A histidine on the side of a helix marks the middle of this binding site, with leucines and a glutamate nearby and a short strand alongside. It belongs to a DUF4157 domain-containing protein from Vibrio, and the binder is a nanobody. Every structure and binding outcome here is a computed prediction, with no assay behind it.

Target sequence: MPLAIEFVYNNEKHALENGTPLLPQYMEIAQRVGIKHPEKVRLLYVDKLPMPKNDSLKFQMERLGLDSPYLAGMTYGYGIYIKHSAKGDKLLLSHELIHVRQAEELGLEASPVSTFCN

Starting nanobody: EVQLQASGGGLVQAGGSLRLSCAASGSTFNIDYMAWYRQSPGKERELVAKSAGGSTTYADSVKGRFTISNDAAKNTVDLQMNSLKPEDTAVYYCNARVSRRVPMGSIVRNVWGQGTQVTVSS

Computed backbone of the complex, before any changes:
């Protein structure tokens, strides 16, 4: 439980420090989706999406399909991670913005707890 | 797992018509778009037609002769090919972009069907 929360916060922090702001067309989408603070969103392009070191947390992510080689994007709070191979995919980015709104509404702690504890 | 099954190819005289069909099966993925590509010997695979969200795109060489249509209820995409020319001879491939939502993320795949031969004789 605390390790899942720490994992999410660390990945958000990394994206906020190393990512880029939304382009204007994505700012408009973020506002329509209902993100209260779209200016906080940061995009980070990666070769591999983050995986935890803890075996129990890794197992829970694998149960949910989060270890799939086809996983193309992940969102941690305001931090959006997208694989380089999926760069430019507007459908993917629009969906990840929905995950930002969900995190804003539910809080990071509640969202990871619900996801990983079931 | 998503699978694409293409059918409808064959041999036809120039000026004739064929209808290709592609059905997607075996998955809980959302189908975001479907497309037809073709490949002649010694050439790169090229887009023929794409159906995405109510929008269609055609290669210049087939505009006015080919029509793509989809049936979301059946998860199929058809390519009606009219006024066929020997230059249309190729292996035709169905393609789909599919996605699935997972907690905090998204899975995306590009899936290809088996090729179906279209041969247009003069």
């Amino acid at each position: 439980m605390p390790l899942a929360i720490e994992f999410v916060y660390n990945n958000e922090k990394h994206a906020l420090e190393n990512g880029t702001p939304l382009l204007p067309q994505y700012m408009e989408i973020a506002q329509r989706v209902g993100i209260k603070h779209p200016e906080k969103v940061r995009l980070l392009y990666v070769d591999k999406l983050p995986m935890p070191k803890n075996d129990s947390l890794k197992f829970q992510m694998e149960r949910l399909g989060l270890d799939s080689p086809y996983l193309a994007g992940m969102t941690y709070g305001y931090g959006i991670y997208i694989k380089h191979s999926a760069k430019g995919d507007k459908l993917l980015l629009s969906h990840e913005l929905i995950h930002v709104r969900q995190a804003e509404e539910l809080g990071l702690e509640a969202s990871p707890v619900s996801t990983f504890c079931n | 797992e998503v699978q694409l099954q293409a059918s409808g190819g064959g041999l036809v005289q120039a000026g004739g018509s064929l209808r290709l069909s592609c059905a997607a099966s075996g998955s809980t993925f959302n189908i975001d778009y479907m497309a037809w590509y073709r490949q002649s010997p010694g050439k790169e695979r090229e887009l023929v037609a794409k159906s995405a969200g109510g929008s269609t795109t055609y290669a210049d060489s087939v505009k006015g002769r080919f029509t793509i249509s989809n049936d979301a209820a059946k998860n199929t995409v058809d390519l009606q090919m009219n006024s066929l020319k020997p230059e249309d001879t190729a292996v035709y491939y169905c393609n789909a972009r599919v996605s699935r939502r997972v907690p905090m993320g998204s899975i995306v795949r590009n899936v290809w069907g088996q090729g179906t031969q279209v041969t247009v004789s003069s």

Numbering runs sequentially along each chain, without an antibody scheme. The histidine is the target's His95, and the nanobody reaches it with its CDR3 loop, home to residues 97 to 109. Replacements are always in the binder, and the residues they contact are the target's. Each variant is compared with the parent, the best design so far.

## Variant 1

Would R97K/R101I/S106A be a gain or a loss for predicted binding?

Result: A large predicted loss, with no reliable pose. In the parent, binder Arg97 forms a salt bridge with target Asp89, Arg101 hydrogen-bonds to His95, and Ser106 to Glu96. Isoleucine and alanine side chains cannot make such bonds, a plausible cause.

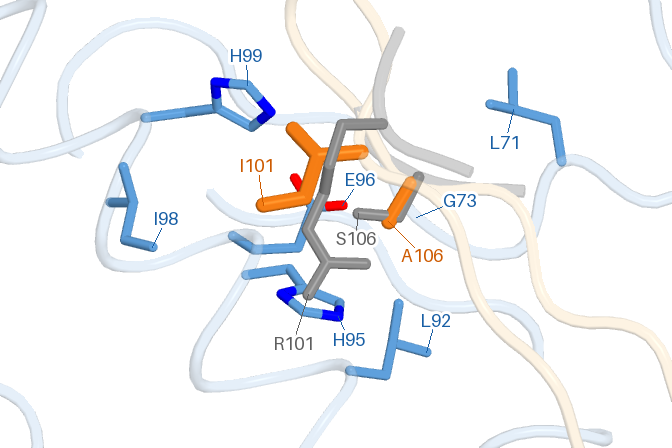
S106A and R101I near target His95 and Glu96, with old side chains gray, new ones orange and target residues blue. These views use one predicted model apiece and draw its polar contacts as dashes; the discussion ignores those that don't recur across predictions.

## Variant 2

Is V102I/M104Y/S106T a predicted gain, loss or neutral change?

Result: A predicted gain, and the new parent. Binder Ile102 adds contact with Gly65 and a backbone hydrogen bond to His99. Tyr104 trades Met74 and Phe116 for Leu66 and Pro112, keeping Val8 and Tyr76. Thr106 retains serine's bonds while packing against Leu92 and His95, probably through its extra methyl. Any of these could contribute.

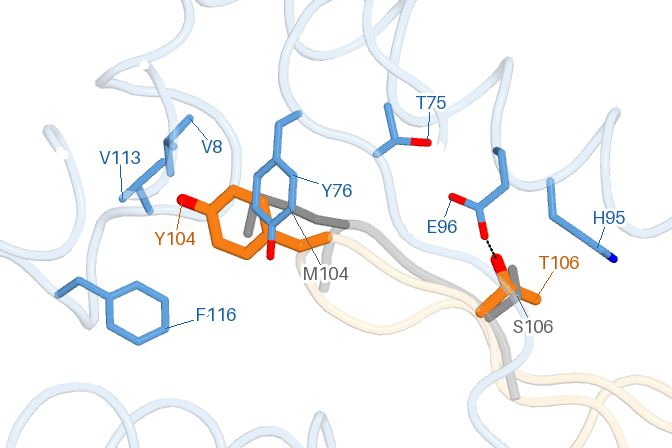
M104Y and S106T with target Val8, Tyr76, His95 and Glu96.

## Variant 3

Does modelled binding get better or worse with Y104F/T106S?

Result: Worse, most likely. Binder Ser106 gives up the packing against Leu92 and His95, and Phe104 shifts from Pro112 toward Thr115 and Phe116. Arg101 also loses its bond to His95. The missing methyl and hydroxyl may both matter.

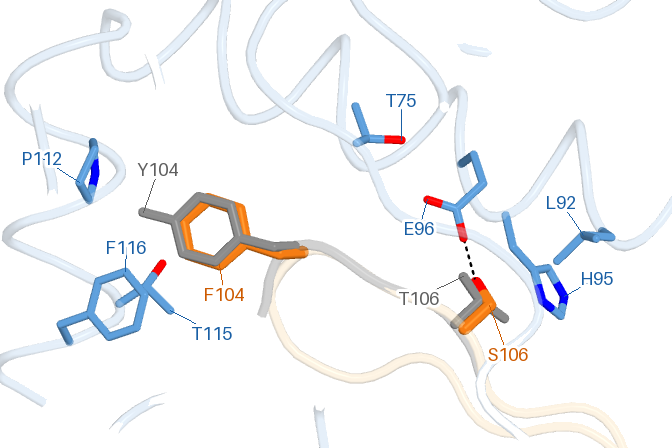
Y104F and T106S with target Leu92, His95, Pro112 and Phe116.

## Variant 4

Is predicted binding gained or reduced with R97M/R109D?

Result: Sharply reduced in the model, which finds no dependable pose. Methionine cannot replace binder Arg97's salt bridge with Asp89, and aspartate offers less chain than Arg109 to lay against Tyr70. Either could be responsible.

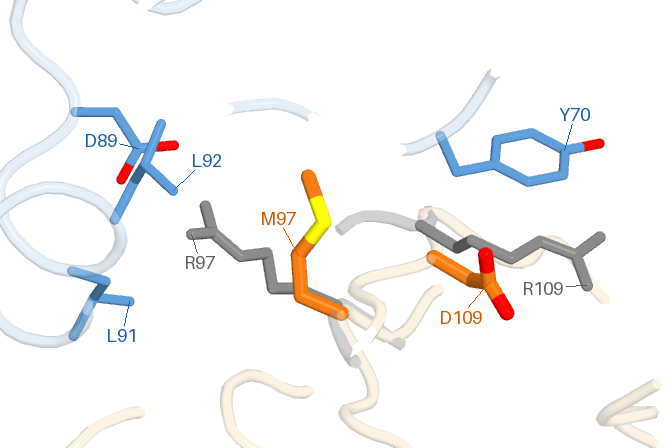
R97M and R109D laid onto the parent's pose near target Tyr70 and Asp89.

## Variant 5

In which direction should P103F/G105L shift predicted affinity?

Result: Downward; affinity likely drops steeply, and no convincing pose emerges. Binder Pro103 rests against Leu64 and Pro112, while the Gly105 backbone bonds to His99. Proline and glycine both shape loops, so bulky substitutes may distort this one.

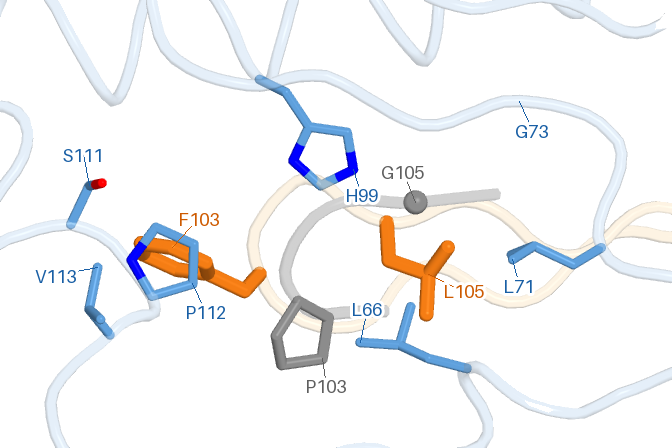
G105L and P103F laid onto the parent's pose near target His99 and Pro112.

## Variant 6

Which way does computed affinity move with I102L/Y104K?

Result: Far downward, by prediction. Binder Leu102 keeps isoleucine's contacts, but Lys104 abandons Val8, Leu66, Tyr76 and Pro112 for a hydrogen bond to Ser111. Binder Ser99 and Arg101 also lose their bonds to His95. A charge in this greasy patch seems the likelier problem.

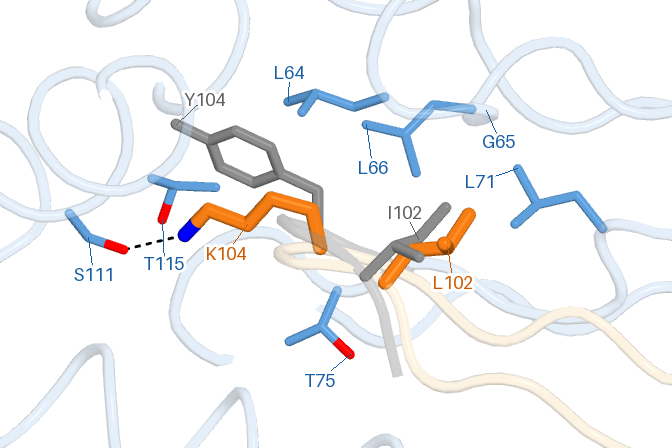
Y104K and I102L with target Gly65, Leu66 and Ser111.

## Variant 7

Would R101F/P103L be a modelled gain or loss?

Result: A large modelled loss. Binder Phe101 still covers His95, Ile98 and His99 and adds Gln102, but the hydrogen bond to His95 is gone, as is binder Ser99's. Leu103 leaves Leu64 and Pro112 for Thr115. The new packing apparently cannot compensate.

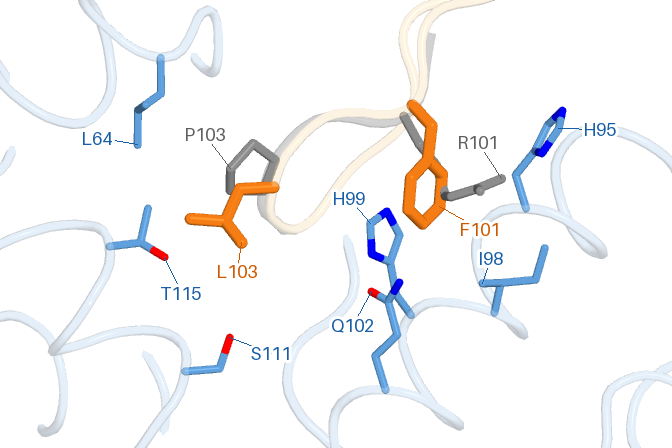
R101F and P103L with target Leu64, His95, His99 and Thr115.

## Variant 8

Does R101Q/I102A count as a predicted gain, loss or neither?

Result: A predicted loss. Binder Gln101 hydrogen-bonds to His95 and His99 but no longer packs against Ile98 or His99. Ala102 only grazes the target where isoleucine lay against Gly65 and Leu66. Polar bonds alone seem insufficient here.

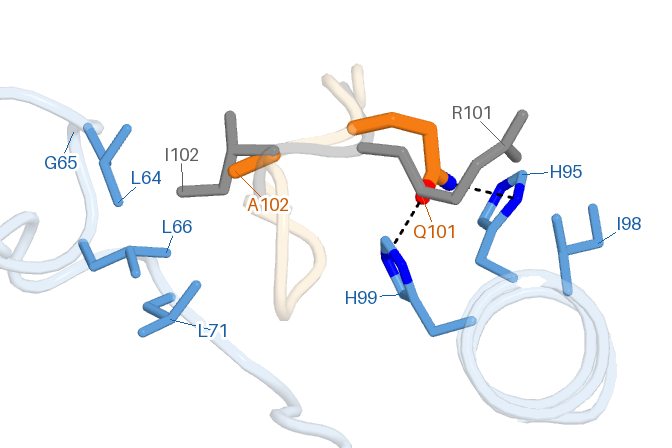
R101Q and I102A with target Leu66, His95, Ile98 and His99.

## Variant 9

Should binding be better or worse with Y104F/I107W/R109I?

Result: Most likely worse. Binder Trp107 adds a hydrogen bond to the Gly65 backbone, and Ile109 still meets Tyr70. However, Phe104 loses Val8 and Pro112, and Arg101's bond to His95 disappears. The echo of variant 3 suggests that tyrosine's hydroxyl helps seat the loop.

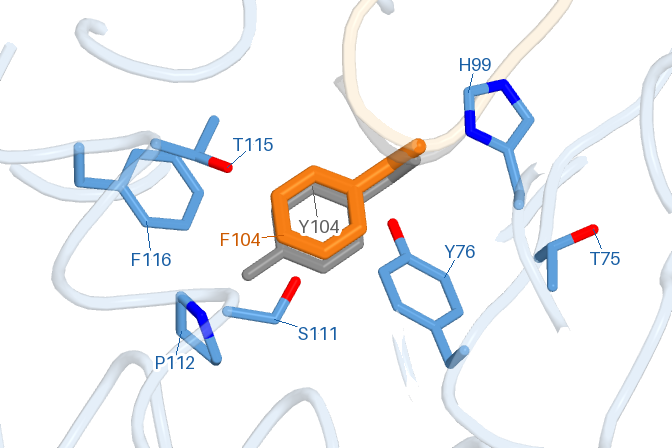
Y104F with target Tyr76, Pro112, Thr115 and Phe116.

## Variant 10

Is modelled binding gained or reduced with R101Q/Y104I/R109E?

Result: Reduced, the model suggests. Binder Gln101 now merely touches His95, and Ile104 exchanges Val8 and Pro112 for Met74 and Val113. Glu109 stays against Tyr70 despite the reversed charge, so the visible changes lie at the other positions.

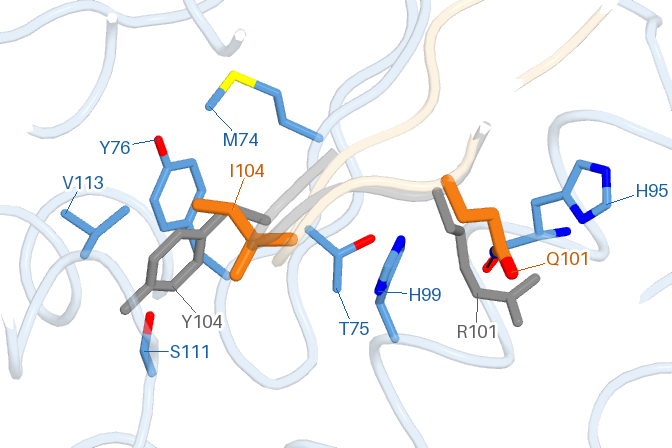
Y104I and R101Q with target Met74, Tyr76, His95 and Val113.

## Variant 11

In which direction is R97Y/R109K expected to shift affinity?

Result: Upward; affinity likely rises, and this becomes the parent. Binder Tyr97 replaces the salt bridge with a hydrogen bond to Asp89 and packs against both Asp89 and Leu91. Lys109 meets Tyr70 as arginine did. A ring with a polar tip may suit this mixed surface, though neither replacement is tested alone.

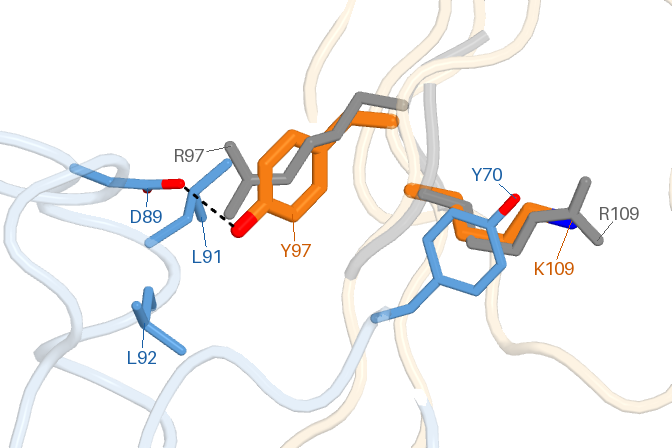
R97Y and R109K with target Tyr70, Asp89 and Leu91.

## Variant 12

Where does predicted affinity go with I102T/G105Y?

Result: Far downward, with no credible pose predicted. Threonine is smaller and more polar than the binder isoleucine that lies against Leu66. Tyrosine puts a large ring where Gly105's backbone approaches His99, and may not fit.

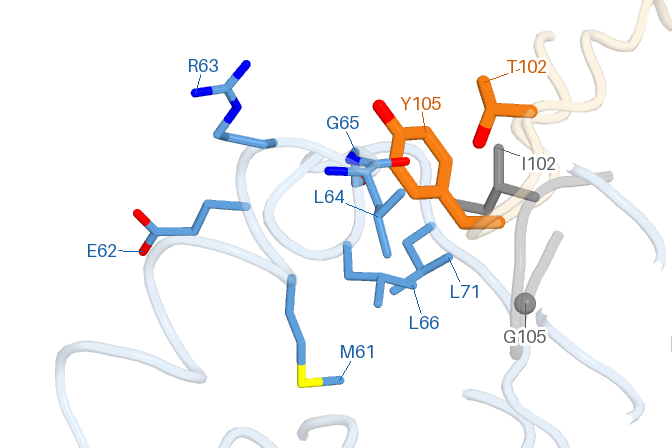
G105Y and I102T laid onto the parent's pose near target Leu64, Leu66 and Leu71.

## Variant 13

Would I102M/T106I bring a computed gain or loss?

Result: A large computed loss, without a trustworthy pose. Methionine keeps binder position 102 hydrophobic, but isoleucine removes the Thr106 hydroxyl that bonds to Glu96. As with alanine in variant 1, that carboxylate may be left short of a partner.

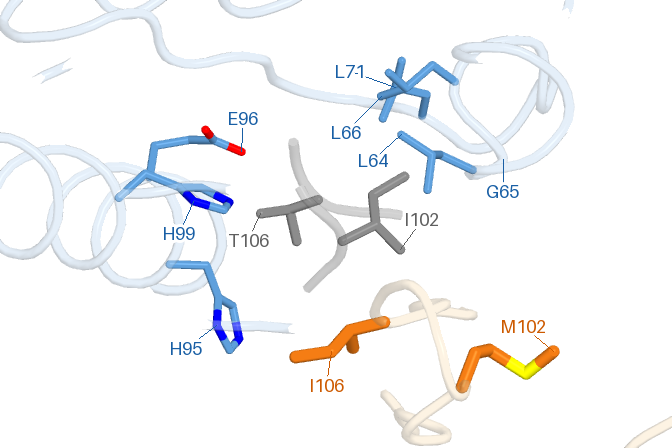
T106I and I102M laid onto the parent's pose near target Leu66, His95 and Glu96.

## Variant 14

Is D32R/S99P/Y104V a gain, a loss or neutral for modelled binding?

Result: A heavy predicted loss. Binder Asp32, in CDR1, and Ser99 both hydrogen-bond to His95 in the parent; their replacements do not, and Arg101 switches its bond to His99. Val104 moves toward Met61, Leu64, Gly65 and Leu71, losing the backbone bond with Thr75. Both regions are disturbed, so blame may be shared.

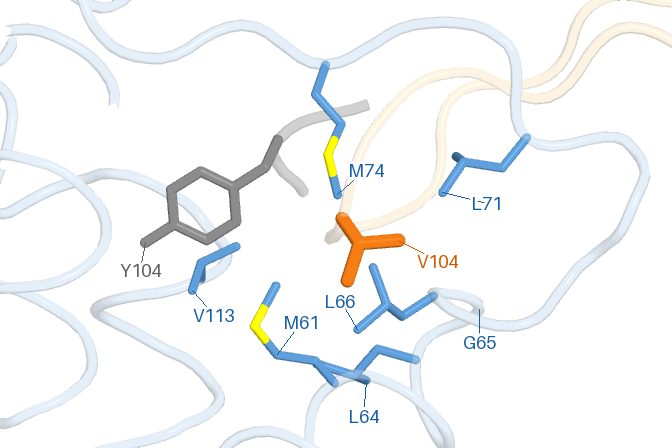
Y104V with target Met61, Leu64, Gly65 and Leu71.

## Variant 15

Does predicted binding improve or worsen with Y104V/G105N/V108Y?

Result: Much worse, most likely, and the pose is uncertain. Valine cannot span binder Tyr104's patch, and asparagine adds bulk at position 105. Tyrosine might also disturb Val108's backbone pairing with target Tyr70.

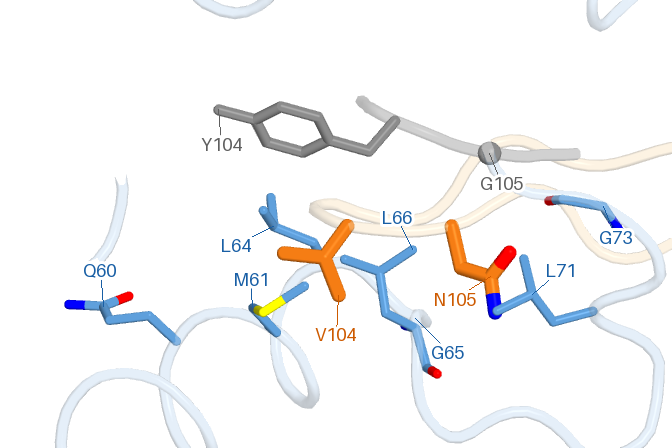
Y104V and G105N laid onto the parent's pose near target Leu66, Leu71 and Gly73.

## Variant 16

Is computed binding gained or reduced with G105L/V108F?

Result: Greatly reduced in the prediction, again without a firm pose. The parent binds through backbone at both positions, binder Gly105 to His99 and Val108 to Tyr70. Larger side chains could prevent that close approach.

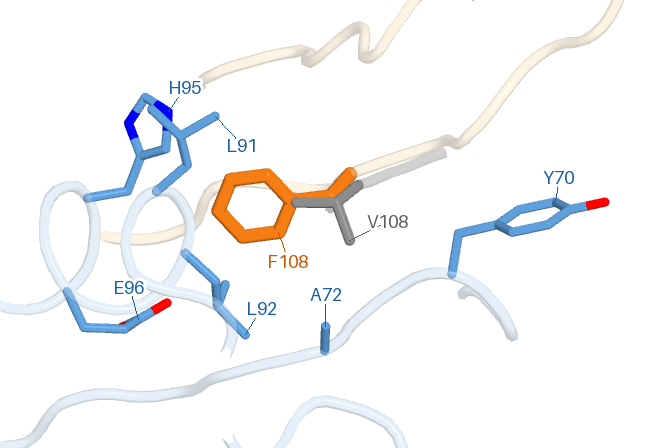
V108F laid onto the parent's pose near target Tyr70, Ala72 and Leu92.

## Variant 17

Which way should Y33F/G105S shift modelled affinity?

Result: Downward; affinity likely plunges, and no pose is convincing. Binder Tyr33, in CDR1, leans on Leu91, which phenylalanine could plausibly do too. Suspicion falls on position 105, where even serine may be too large or restrict the backbone.

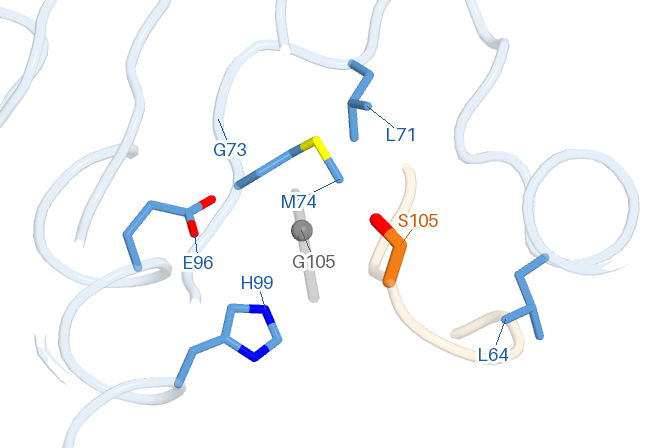
G105S laid onto the parent's pose near target Gly73, Glu96 and His99.

## Variant 18

Which direction does predicted affinity take with R101I/Y104V?

Result: Steeply downward in the model, with no settled pose. Isoleucine cannot make binder Arg101's hydrogen bond to His95, and valine lacks Tyr104's reach toward Val8 and Tyr76. The loop probably loses support on both sides.

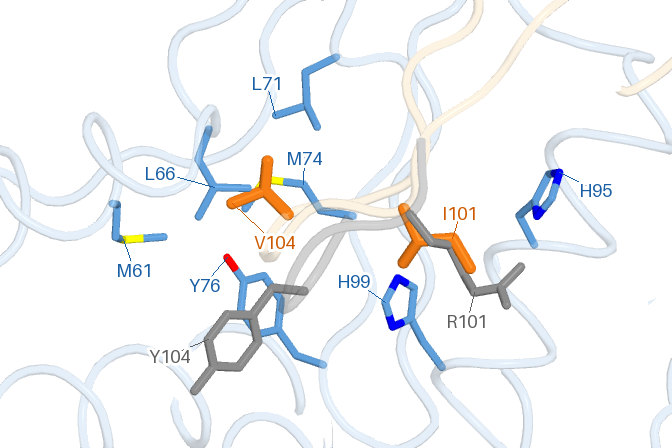
Y104V and R101I laid onto the parent's pose near target Tyr76, His95 and His99.

## Variant 19

Would F29S/V98L be a predicted gain or loss?

Result: A predicted gain, and both replacements are kept. Neither binder position, in CDR1 or CDR3, touches the target consistently. Elsewhere, Val108 gains packing against Ala72 and Leu92, and Asp32 trades its His95 bond for contact with Leu91. The loops may settle differently, but the contacts do not clearly explain the gain.

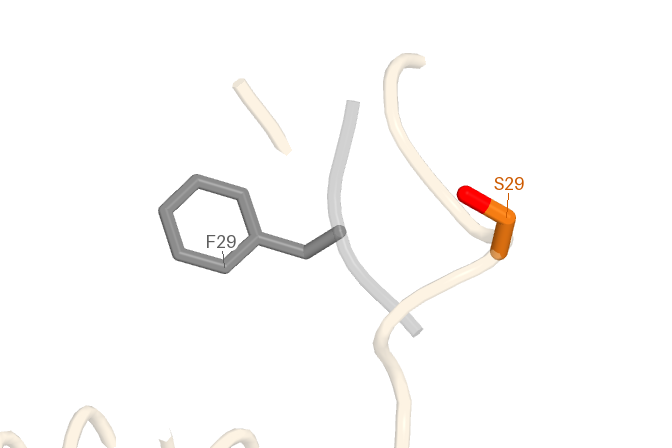
F29S, with the old binder laid onto the new pose and no target residue close enough to draw.

## What this target wants

The best design is variant 19, carrying F29S/R97Y/V98L/V102I/M104Y/S106T/R109K. It is predicted to bind far better than the starting nanobody, with a confidently modelled interface.

Final nanobody: EVQLQASGGGLVQAGGSLRLSCAASGSTSNIDYMAWYRQSPGKERELVAKSAGGSTTYADSVKGRFTISNDAAKNTVDLQMNSLKPEDTAVYYCNAYLSRRIPYGTIVKNVWGQGTQVTVSS

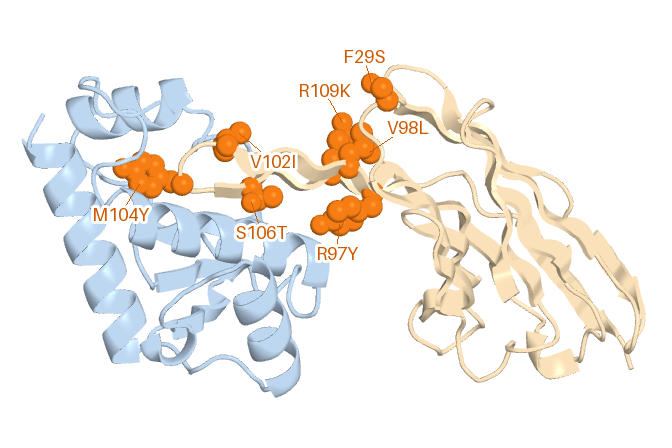
The final complex, with the target pale blue, the binder pale orange and changed side chains as orange spheres.

Because replacements always come in groups, individual preferences remain inferences. The predictions favor a CDR3 whose backbone pairs with target Tyr70, Ala72, Gly73 and Thr75. Along that stretch, they favor tyrosine at binder position 104 for the hydrophobic patch around Val8 and Tyr76, glycine at 105, threonine at 106 to bond with Glu96 while packing against Leu92, and a compact valine at 108.

Around target His95, they favor hydrogen-bonding side chains: serine at binder 99 and a long arginine at 101. Binder Ile102 and Pro103 cover target Leu66 and Leu64, while binder Tyr97 offers a hydroxyl to Asp89 and a ring to Leu91. Various side chains at binder 109 keep contact with target Tyr70.

The predictions argue against any side chain at binder 105, charged or small residues at 104, bulk at 103 or 108, and purely hydrophobic side chains at 97, 101 or 106.